# A nanobody at the surface of CheX

The starting design was a 122-residue nanobody modelled against CheX, a chemotaxis phosphatase from Desulfuromonadia. Residues are numbered sequentially along each chain, not by an antibody scheme.

Target: MKEHDPFYLAMIKAASQTFENMAFMEVMEHFNPAYEIPADEVVWNSLQVNDPVQGEIRLAVAKTCLKTLTGTIFGIAEDEITSTQMNDILNELLNTIVGLFLTNLCADDQEYKMGLPALGEGELPEVDAQTVSWKLMSSEEDALHIFATGTSLVALNNH

Starting nanobody: QVQLQESGGGLVQAGGSLRLSCAVSGSISGFRFFDWYRQAPGKQRELVASLIIFGVARYADSVKGRFTITRDNAKNTVYLQMNSLKPEDTAVYYCHALSGSYGPRSRWRQYWGQGTQVTVSS

Predicted starting complex, target first:
């Protein structure tokens, strides 16, 4: 078993709790760490964390995974799903993951200031030396890629 | 300070019913989800039911069709109705919730109740 620091494990826990709550699905490290979501299938969003630390957390998933999850959650056929419903689910996934991550990592009663989500499709912004990444998958083998960047946010990693 | 307090557990014969309550000491309107977990002796805690945003309820396969999670905003209470109980349902049941929102002064917090024992005899 690979030993990970509390920062790294807190995100895995947050993602797992989120997918368990929303879909009764487990989340774990991807068995193929080199796997990339095809560019024509990837959708992503990001959320700024502005207080008490500053940084950005991004979530990337396959469009087909998001569509299936959205249909399951709303109990409707995939051909009836709107882009608004898909965006709502993507936003809720990231919002919940970030909330659980911060509560798993930071002191109780900590107040956070967060920005509105941003959305994108296709090319992900490049990862730099200040970025921590998680290559995860669900129990249905859908890839979930999460990125955290920003000096003070990533500094929680060092305690 | 928000607190979660479970009640309604007890001893019941197989085939019986119980309703668990999770009383919240504040408004439940700001919560992202409410869950029920259970933990049997020597086993890991497992998610049983979740009431997520948009009013959607999700259930573990082992309880689907037998258990129902609901909320009463006026009473600030979340319920777990458990029907057709089996000895395998014997566990301590925990209420769990996440509060939080976007925007300035957003506060994100997880809350756990202290648990209530359910024992199902054959």
């Amino acid at each position: 078993m690979k030993e990970h620091d509390p920062f790294y494990l807190a995100m895995i826990k947050a993602a797992s709790q989120t997918f368990e709550n929303m879909a009764f699905m487990e989340v774990m490290e991807h068995f193929n760490p080199a796997y990339e979501i095809p560019a024509d299938e990837v959708v992503w969003n990001s959320l700024q964390v502005n207080d008490p630390v500053q940084g950005e957390i991004r979530l990337a998933v396959a469009k087909t995974c998001l569509k299936t999850l959205t249909g399951t959650i709303f109990g409707i056929a995939e051909d009836e799903i709107t882009s608004t419903q898909m965006n709502d689910i993507l936003n809720e996934l990231l919002n919940t993951i970030v909330g659980l991550f911060l509560t798993n990592l930071c002191a109780d009663d900590q107040e956070y200031k967060m920005g509105l989500p941003a959305l994108g499709e296709g090319e992900l912004p490049e990862v730099d030396a200040q970025t921590v990444s998680w290559k995860l998958m669900s129990s249905e083998e859908d890839a979930l890629h999460i990125f955290a960047t920003g000096t003070s946010l990533v500094a929680l990693n060092n305690h | 300070q928000v607190q979660l307090q479970e009640s309604g557990g007890g001893l019941v014969q197989a085939g019986g019913s119980l309703r668990l309550s999770c009383a919240v000491s504040g408004s439940i309107s700001g919560f992202r989800f409410f869950d029920w977990y259970r933990q049997a002796p020597g086993k890991q805690r497992e998610l049983v039911a979740s009431l997520i945003i948009f009013g959607v309820a999700r259930y573990a396969d082992s309880v689907k069709g037998r258990f129902t999670i609901t909320r009463d905003n006026a009473k600030n209470t979340v319920y777990l109705q458990m029907n057709s109980l089996k000895p395998e349902d014997t566990a301590v049941y925990y209420c769990h919730a996440l509060s939080g929102s976007y925007g300035p002064r957003s506060r994100w917090r997880q809350y756990w109740g202290q648990g209530t024992q359910v024992t199902v005899s054959s």

Every structure and change in binding described here was computed, not measured.

The nanobody lay across the target's helices and reached a neighboring strand. In CDR1, R32 formed a salt bridge with target E92, while F33 and D35 met target N21. CDR2 and the framework covered target M22, F24 and F74. CDR3 ran over target N95, G99 and L100, and its S106 paired backbone to backbone with target Y112.

Each variant was built from the best design so far, called the reference, and compared with it.

## The aromatic and charged contacts

F to H at position 54, Y to R at position 102 and R to E at position 107: predicted binding deteriorated versus the reference. The variant could not be placed with confidence, so only the old contacts offered clues. Binder F54 had rested against target F74, D88 and I89, and Y102 against target L47, N95 and P117, while R107 had hardly reached the target. Making two packing side chains more polar may have been costly.

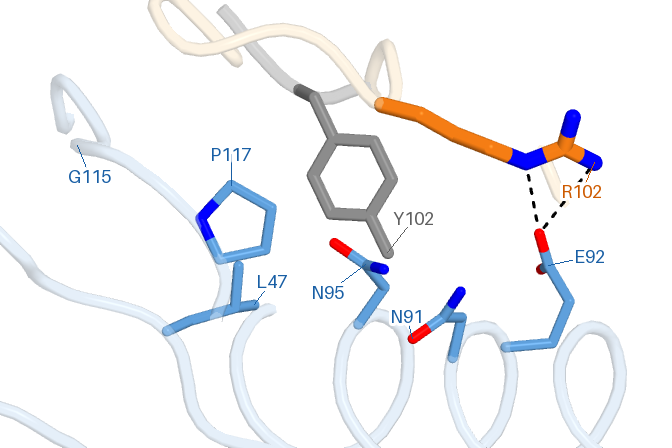
Y to R at position 102 near target L47, N95 and P117, with the old side chain in gray, the new one in orange and target residues in blue. In every panel, a dashed line is a polar contact in that particular model; the text goes by what most predictions agree on, which may be fewer bonds.

With the reference as the baseline, F to D at position 54, S to N at position 106 and R to S at position 109 sharply lowered predicted affinity. Again no reliable pose emerged. Aspartate would have put a negative charge near target D88, and serine offered less reach toward target D109. Binder S106 had bonded through its backbone, so the effect of asparagine was harder to infer.

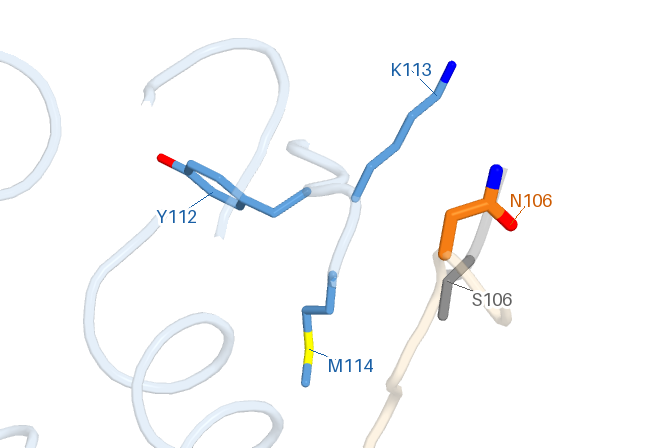
S to N at position 106, beside target Y112, K113 and M114.

The variant with R to F at position 32 and F to L at position 33 was predicted to be the weaker binder. Its placement was uncertain too. Phenylalanine could not reproduce the salt bridge to target E92, and leucine lacked the flat ring that had lain against target N21 and T96. Either loss could have mattered.

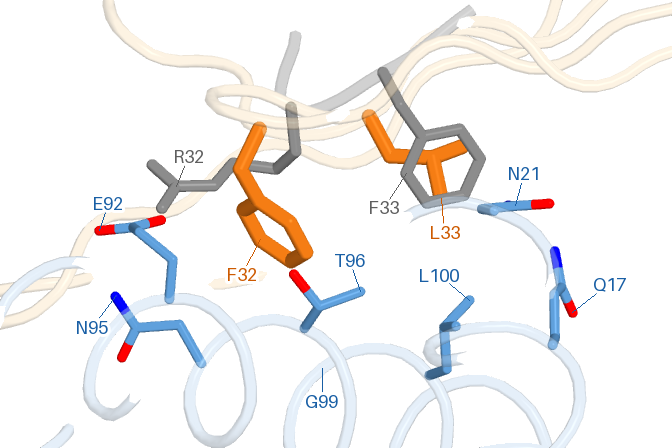
R to F at position 32 and F to L at position 33, with target N21, E92 and T96.

## The CDR2 face and the CDR3 backbone

S to P at position 50 and P to G at position 104 were tried together, and modelled binding rose greatly. Binder P50 kept serine's contact with target N21 and added F24. At position 104, where proline had only grazed target K113, glycine made a backbone hydrogen bond with target M114. Glycine is flexible and has the amide hydrogen that proline lacks, which plausibly helped the loop settle along the strand. Binder R105 also gained a salt bridge with target D51. Neither substitution was tested alone, and both were carried into the new reference.

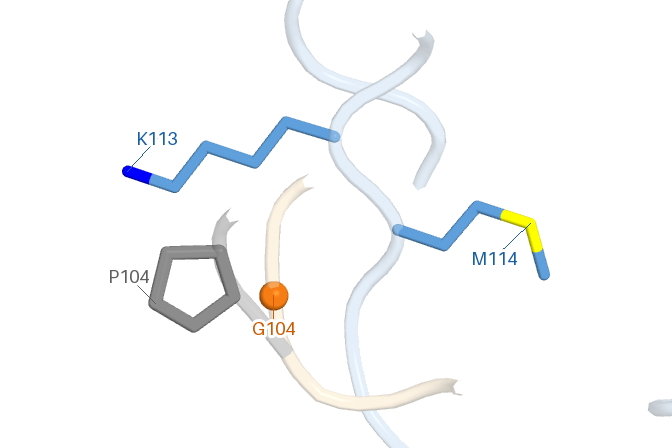
P to G at position 104, next to target K113 and M114.

Following F to I at position 54, R to T at position 58 and L to Y at position 98, the nanobody was expected to bind much less tightly. Binder I54 touched target F74 instead of D88, I89 and E92. T58 met target I73 but gave up arginine's packing on F24 and T72 and its hydrogen bond to the T72 backbone. Y98 stayed on target L100 and added a hydrogen bond to Q17, apparently too little to offset the shorter CDR2 side chains.

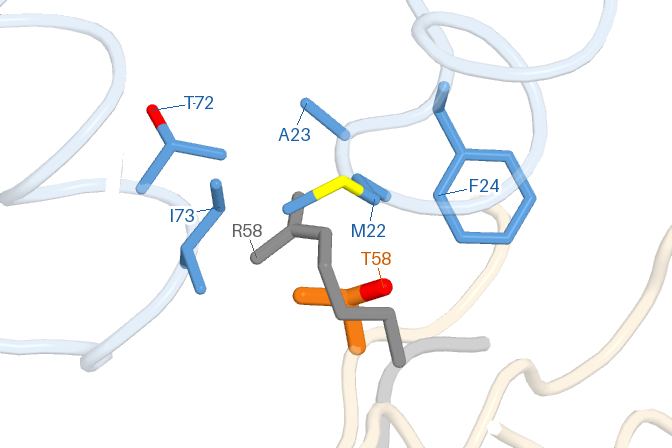
R to T at position 58, with target F24, T72 and I73.

When P to V at position 50 and R to K at position 58 were made, predicted recognition of the target deteriorated. Binder V50 kept target N21 but lost F24. K58 still lay on target F24 and bonded to the T72 backbone, yet no longer packed against T72. Binder I52 and V56 also lost contacts, suggesting that these modest substitutions loosened the CDR2 face.

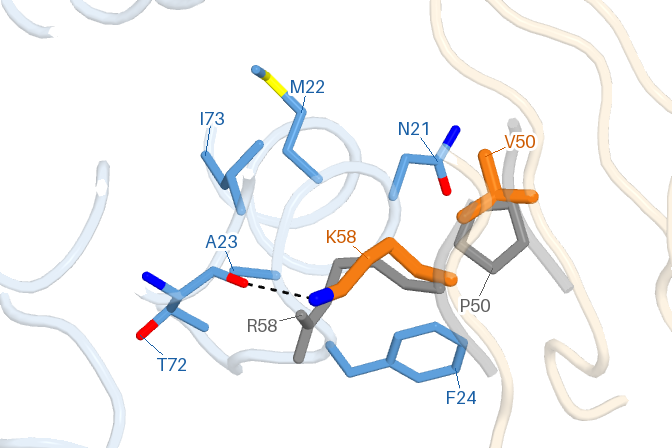
P to V at position 50 and R to K at position 58, near target N21, F24 and T72.

F to E at position 54 and L to Q at position 98: computed binding fell steeply versus the reference. Binder E54 found no stable partner, as might be expected of an acid placed near target D88 and E92. Q98 remained against target L100 and bonded to the G99 backbone, but the hydrogen bonds from binder D35 to target N21 and from binder Q110 to target T103 disappeared.

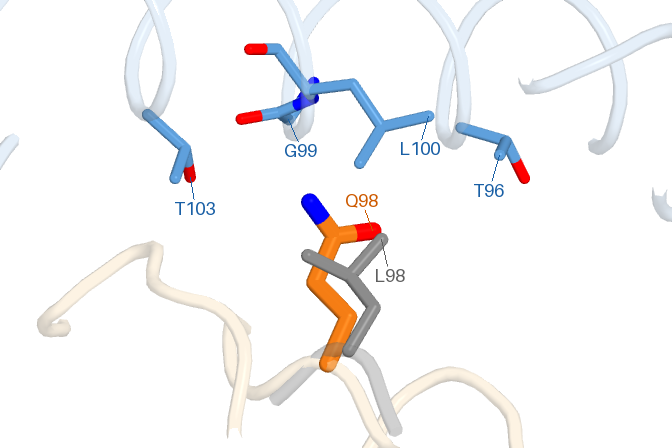
L to Q at position 98, with target G99, L100 and T103.

Taking the reference as the baseline, R to Y at position 58 and L to P at position 98 greatly reduced predicted affinity. No dependable pose was obtained. A rigid ring may have been unable to follow arginine's path to target T72, and proline may have distorted the base of CDR3, where leucine had met target L100.

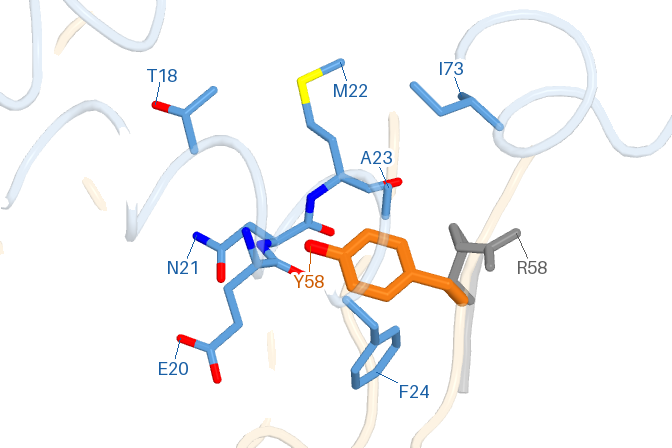
R to Y at position 58 near target N21, F24 and I73, with the variant laid onto the reference's pose.

## CDR3 and its neighbors along the strand and helices

The variant with R to K at position 32 and R to A at position 105 was, by prediction, much the weaker binder. Binder K32 preserved the salt bridge with target E92 and added a hydrogen bond to N95. A105 lost the salt bridge with target D51 and the packing on E111, merely brushing Y112 and K113. That made alanine the likelier culprit, although binder F33 also slipped off target T96 and L100.

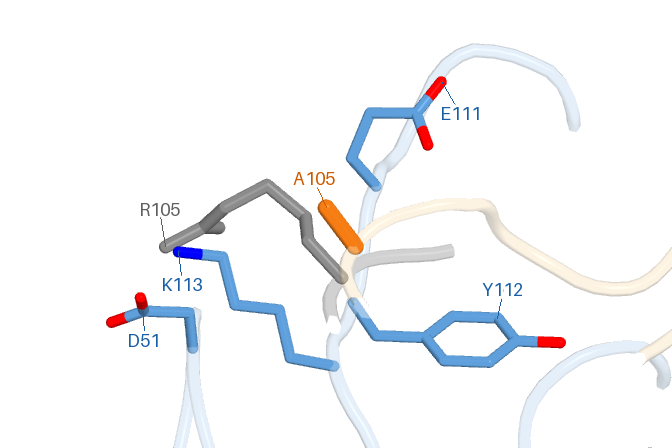
R to A at position 105, with target D51, E111, Y112 and K113.

Y to R at position 102 and G to H at position 104 were tried next, and modelled binding dropped. Binder R102 touched target L116 in place of N95. H104 lost the backbone bond with target M114 and made only glancing contact with the strand. Histidine has an amide hydrogen too, so glycine's small size or flexibility probably mattered.

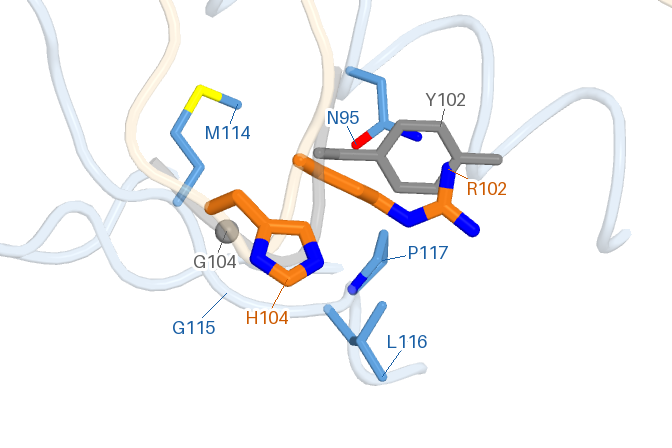
Y to R at position 102 and G to H at position 104, near target N95, M114 and L116.

After F to H at position 54, L to F at position 98 and W to N at position 108, the nanobody was predicted to bind far less tightly. Binder H54 met target F74 but none of its former partners. F98 covered target G99 as well as L100. N108 kept target G99 and made a backbone hydrogen bond to T103, but lost M114, while binder Q110 let go of T103. Giving up two large nonpolar rings plausibly outweighed the additions.

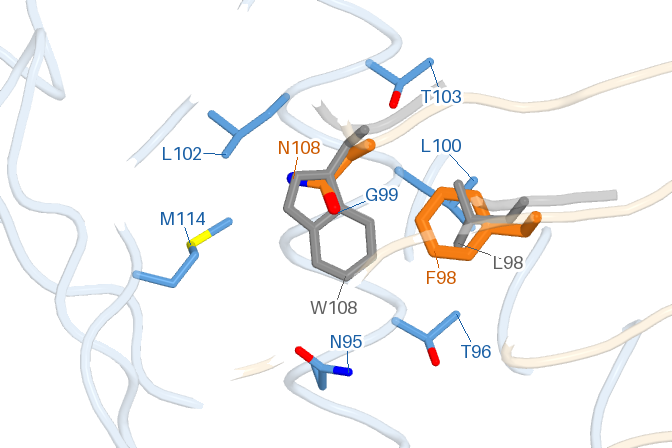
L to F at position 98 and W to N at position 108, with target G99, L100, T103 and M114.

With Y to F at position 59 and G to D at position 104, predicted recognition deteriorated severely. The pose was unresolved. Binder Y59 had scarcely contacted target F24, whereas G104 had bonded to the target M114 backbone. Suspicion therefore fell mainly on aspartate, which again put a side chain where glycine had none.

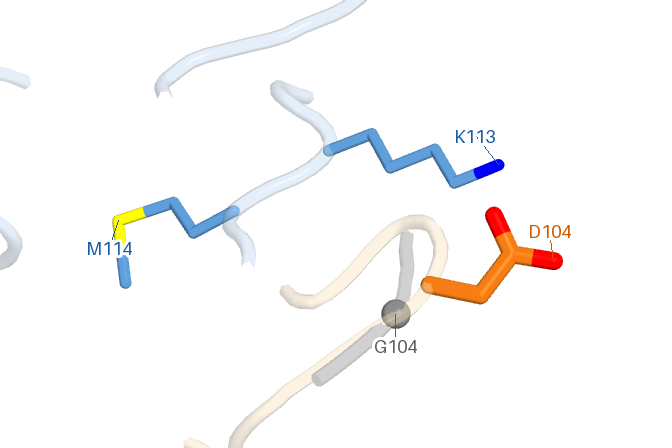
G to D at position 104, beside target K113 and M114.

R to Y at position 105 and R to Y at position 109: predicted binding declined versus the reference. Binder Y105 replaced the salt bridge to target D51 with a hydrogen bond and packed against D51, E111 and K113. Y109 had no lasting contact, but arginine there had been marginal as well. Binder G103 lost a backbone bond with target M114, and P50 lost target N21. These contacts did not clearly explain the decline.

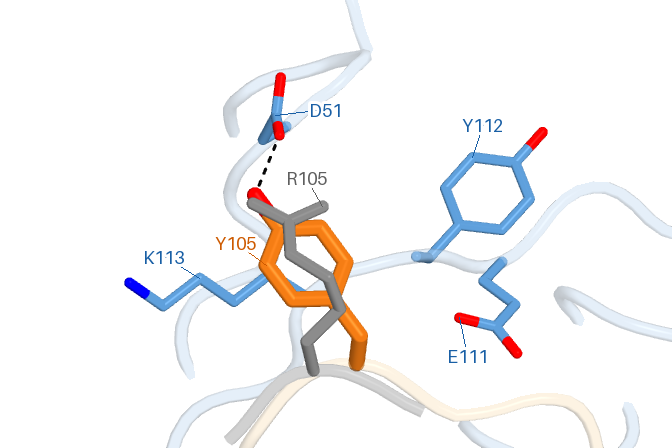
R to Y at position 105, with target D51, E111 and K113.

Against the same baseline, P to S at position 50, L to I at position 98 and R to Y at position 105 raised predicted affinity. The restored binder S50 made a hydrogen bond to target N21, and I98 packed on target Q17 instead of L100. Y105 again bonded to target D51 and lay against K113. Framework Y37 gained hydrogen bonds to target Q17 and E20, so a better polar fit along that helix may have contributed. Y105 had now appeared in both a loss and a gain, and no single substitution could be credited. All three entered the new reference.

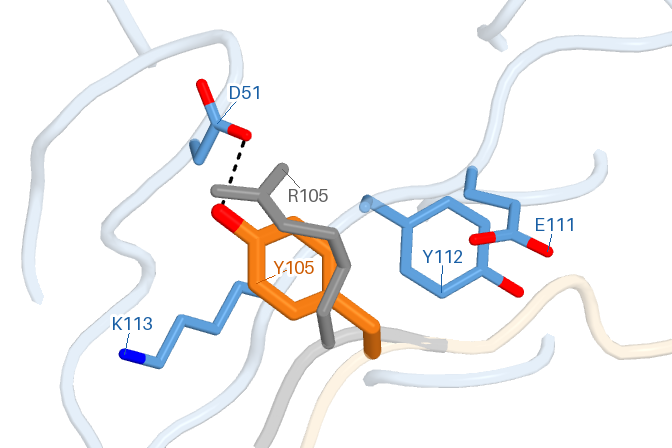
R to Y at position 105, shown against target D51, Y112 and K113.

The variant with F to L at position 33, R to Y at position 58 and Y to H at position 102 was predicted to be a far weaker binder. Its pose shifted. Binder L33 left target N21, M22 and T96 for L100, and Y58 left target F24 and T72 for N21. H102 retained none of tyrosine's contacts with target N91, N95, L116 and P117. The hydrogen bonds from binder D35 and Y37 also broke, suggesting that the replaced side chains had together held the nanobody in register.

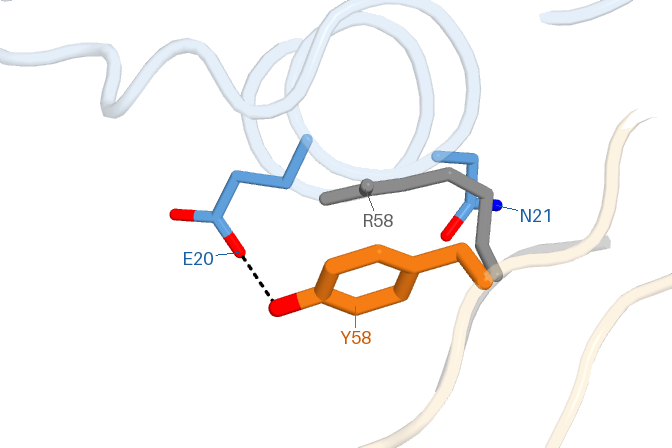
R to Y at position 58 near target E20 and N21, with the reference laid onto the variant's pose.

## The assembled interface

The best design differed from the start by L to I at position 98, P to G at position 104 and R to Y at position 105. Its predicted binding was far better, and its interface was modelled with confidence.

Final nanobody: QVQLQESGGGLVQAGGSLRLSCAVSGSISGFRFFDWYRQAPGKQRELVASLIIFGVARYADSVKGRFTITRDNAKNTVYLQMNSLKPEDTAVYYCHAISGSYGGYSRWRQYWGQGTQVTVSS

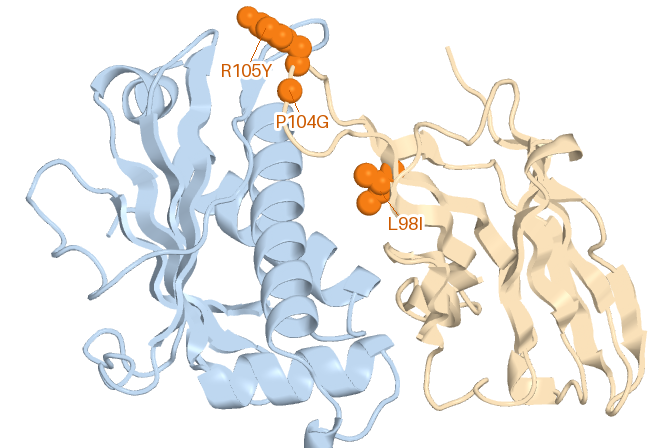
The final complex, with the target in pale blue, the binder in pale orange and side chains that differ from the start as orange spheres.

Because substitutions always came in groups, each preference remained an inference. Along the target's Y112 to M114 strand, the predictions favored backbone pairing, with glycine at binder position 104 and serine retained at 106. Position 105 suited a side chain long enough to bond with target D51, such as tyrosine or arginine.

On the helices and adjoining loops, they favored keeping the binder's aromatics: F33 on target N21 and M22, F54 near target F74 and D88, Y102 on target N95 and P117, and W108 on target G99 and L100. They also favored binder R32 facing target E92, R58 reaching the target T72 backbone, and an aliphatic residue at 98. Polar groups on binder D35, Y37 and S50 served target Q17, E20 and N21.

The predictions argued against acids at binder position 54, replacing G104, shrinking position 105 to alanine, and trading the aromatic contacts for smaller or more polar side chains.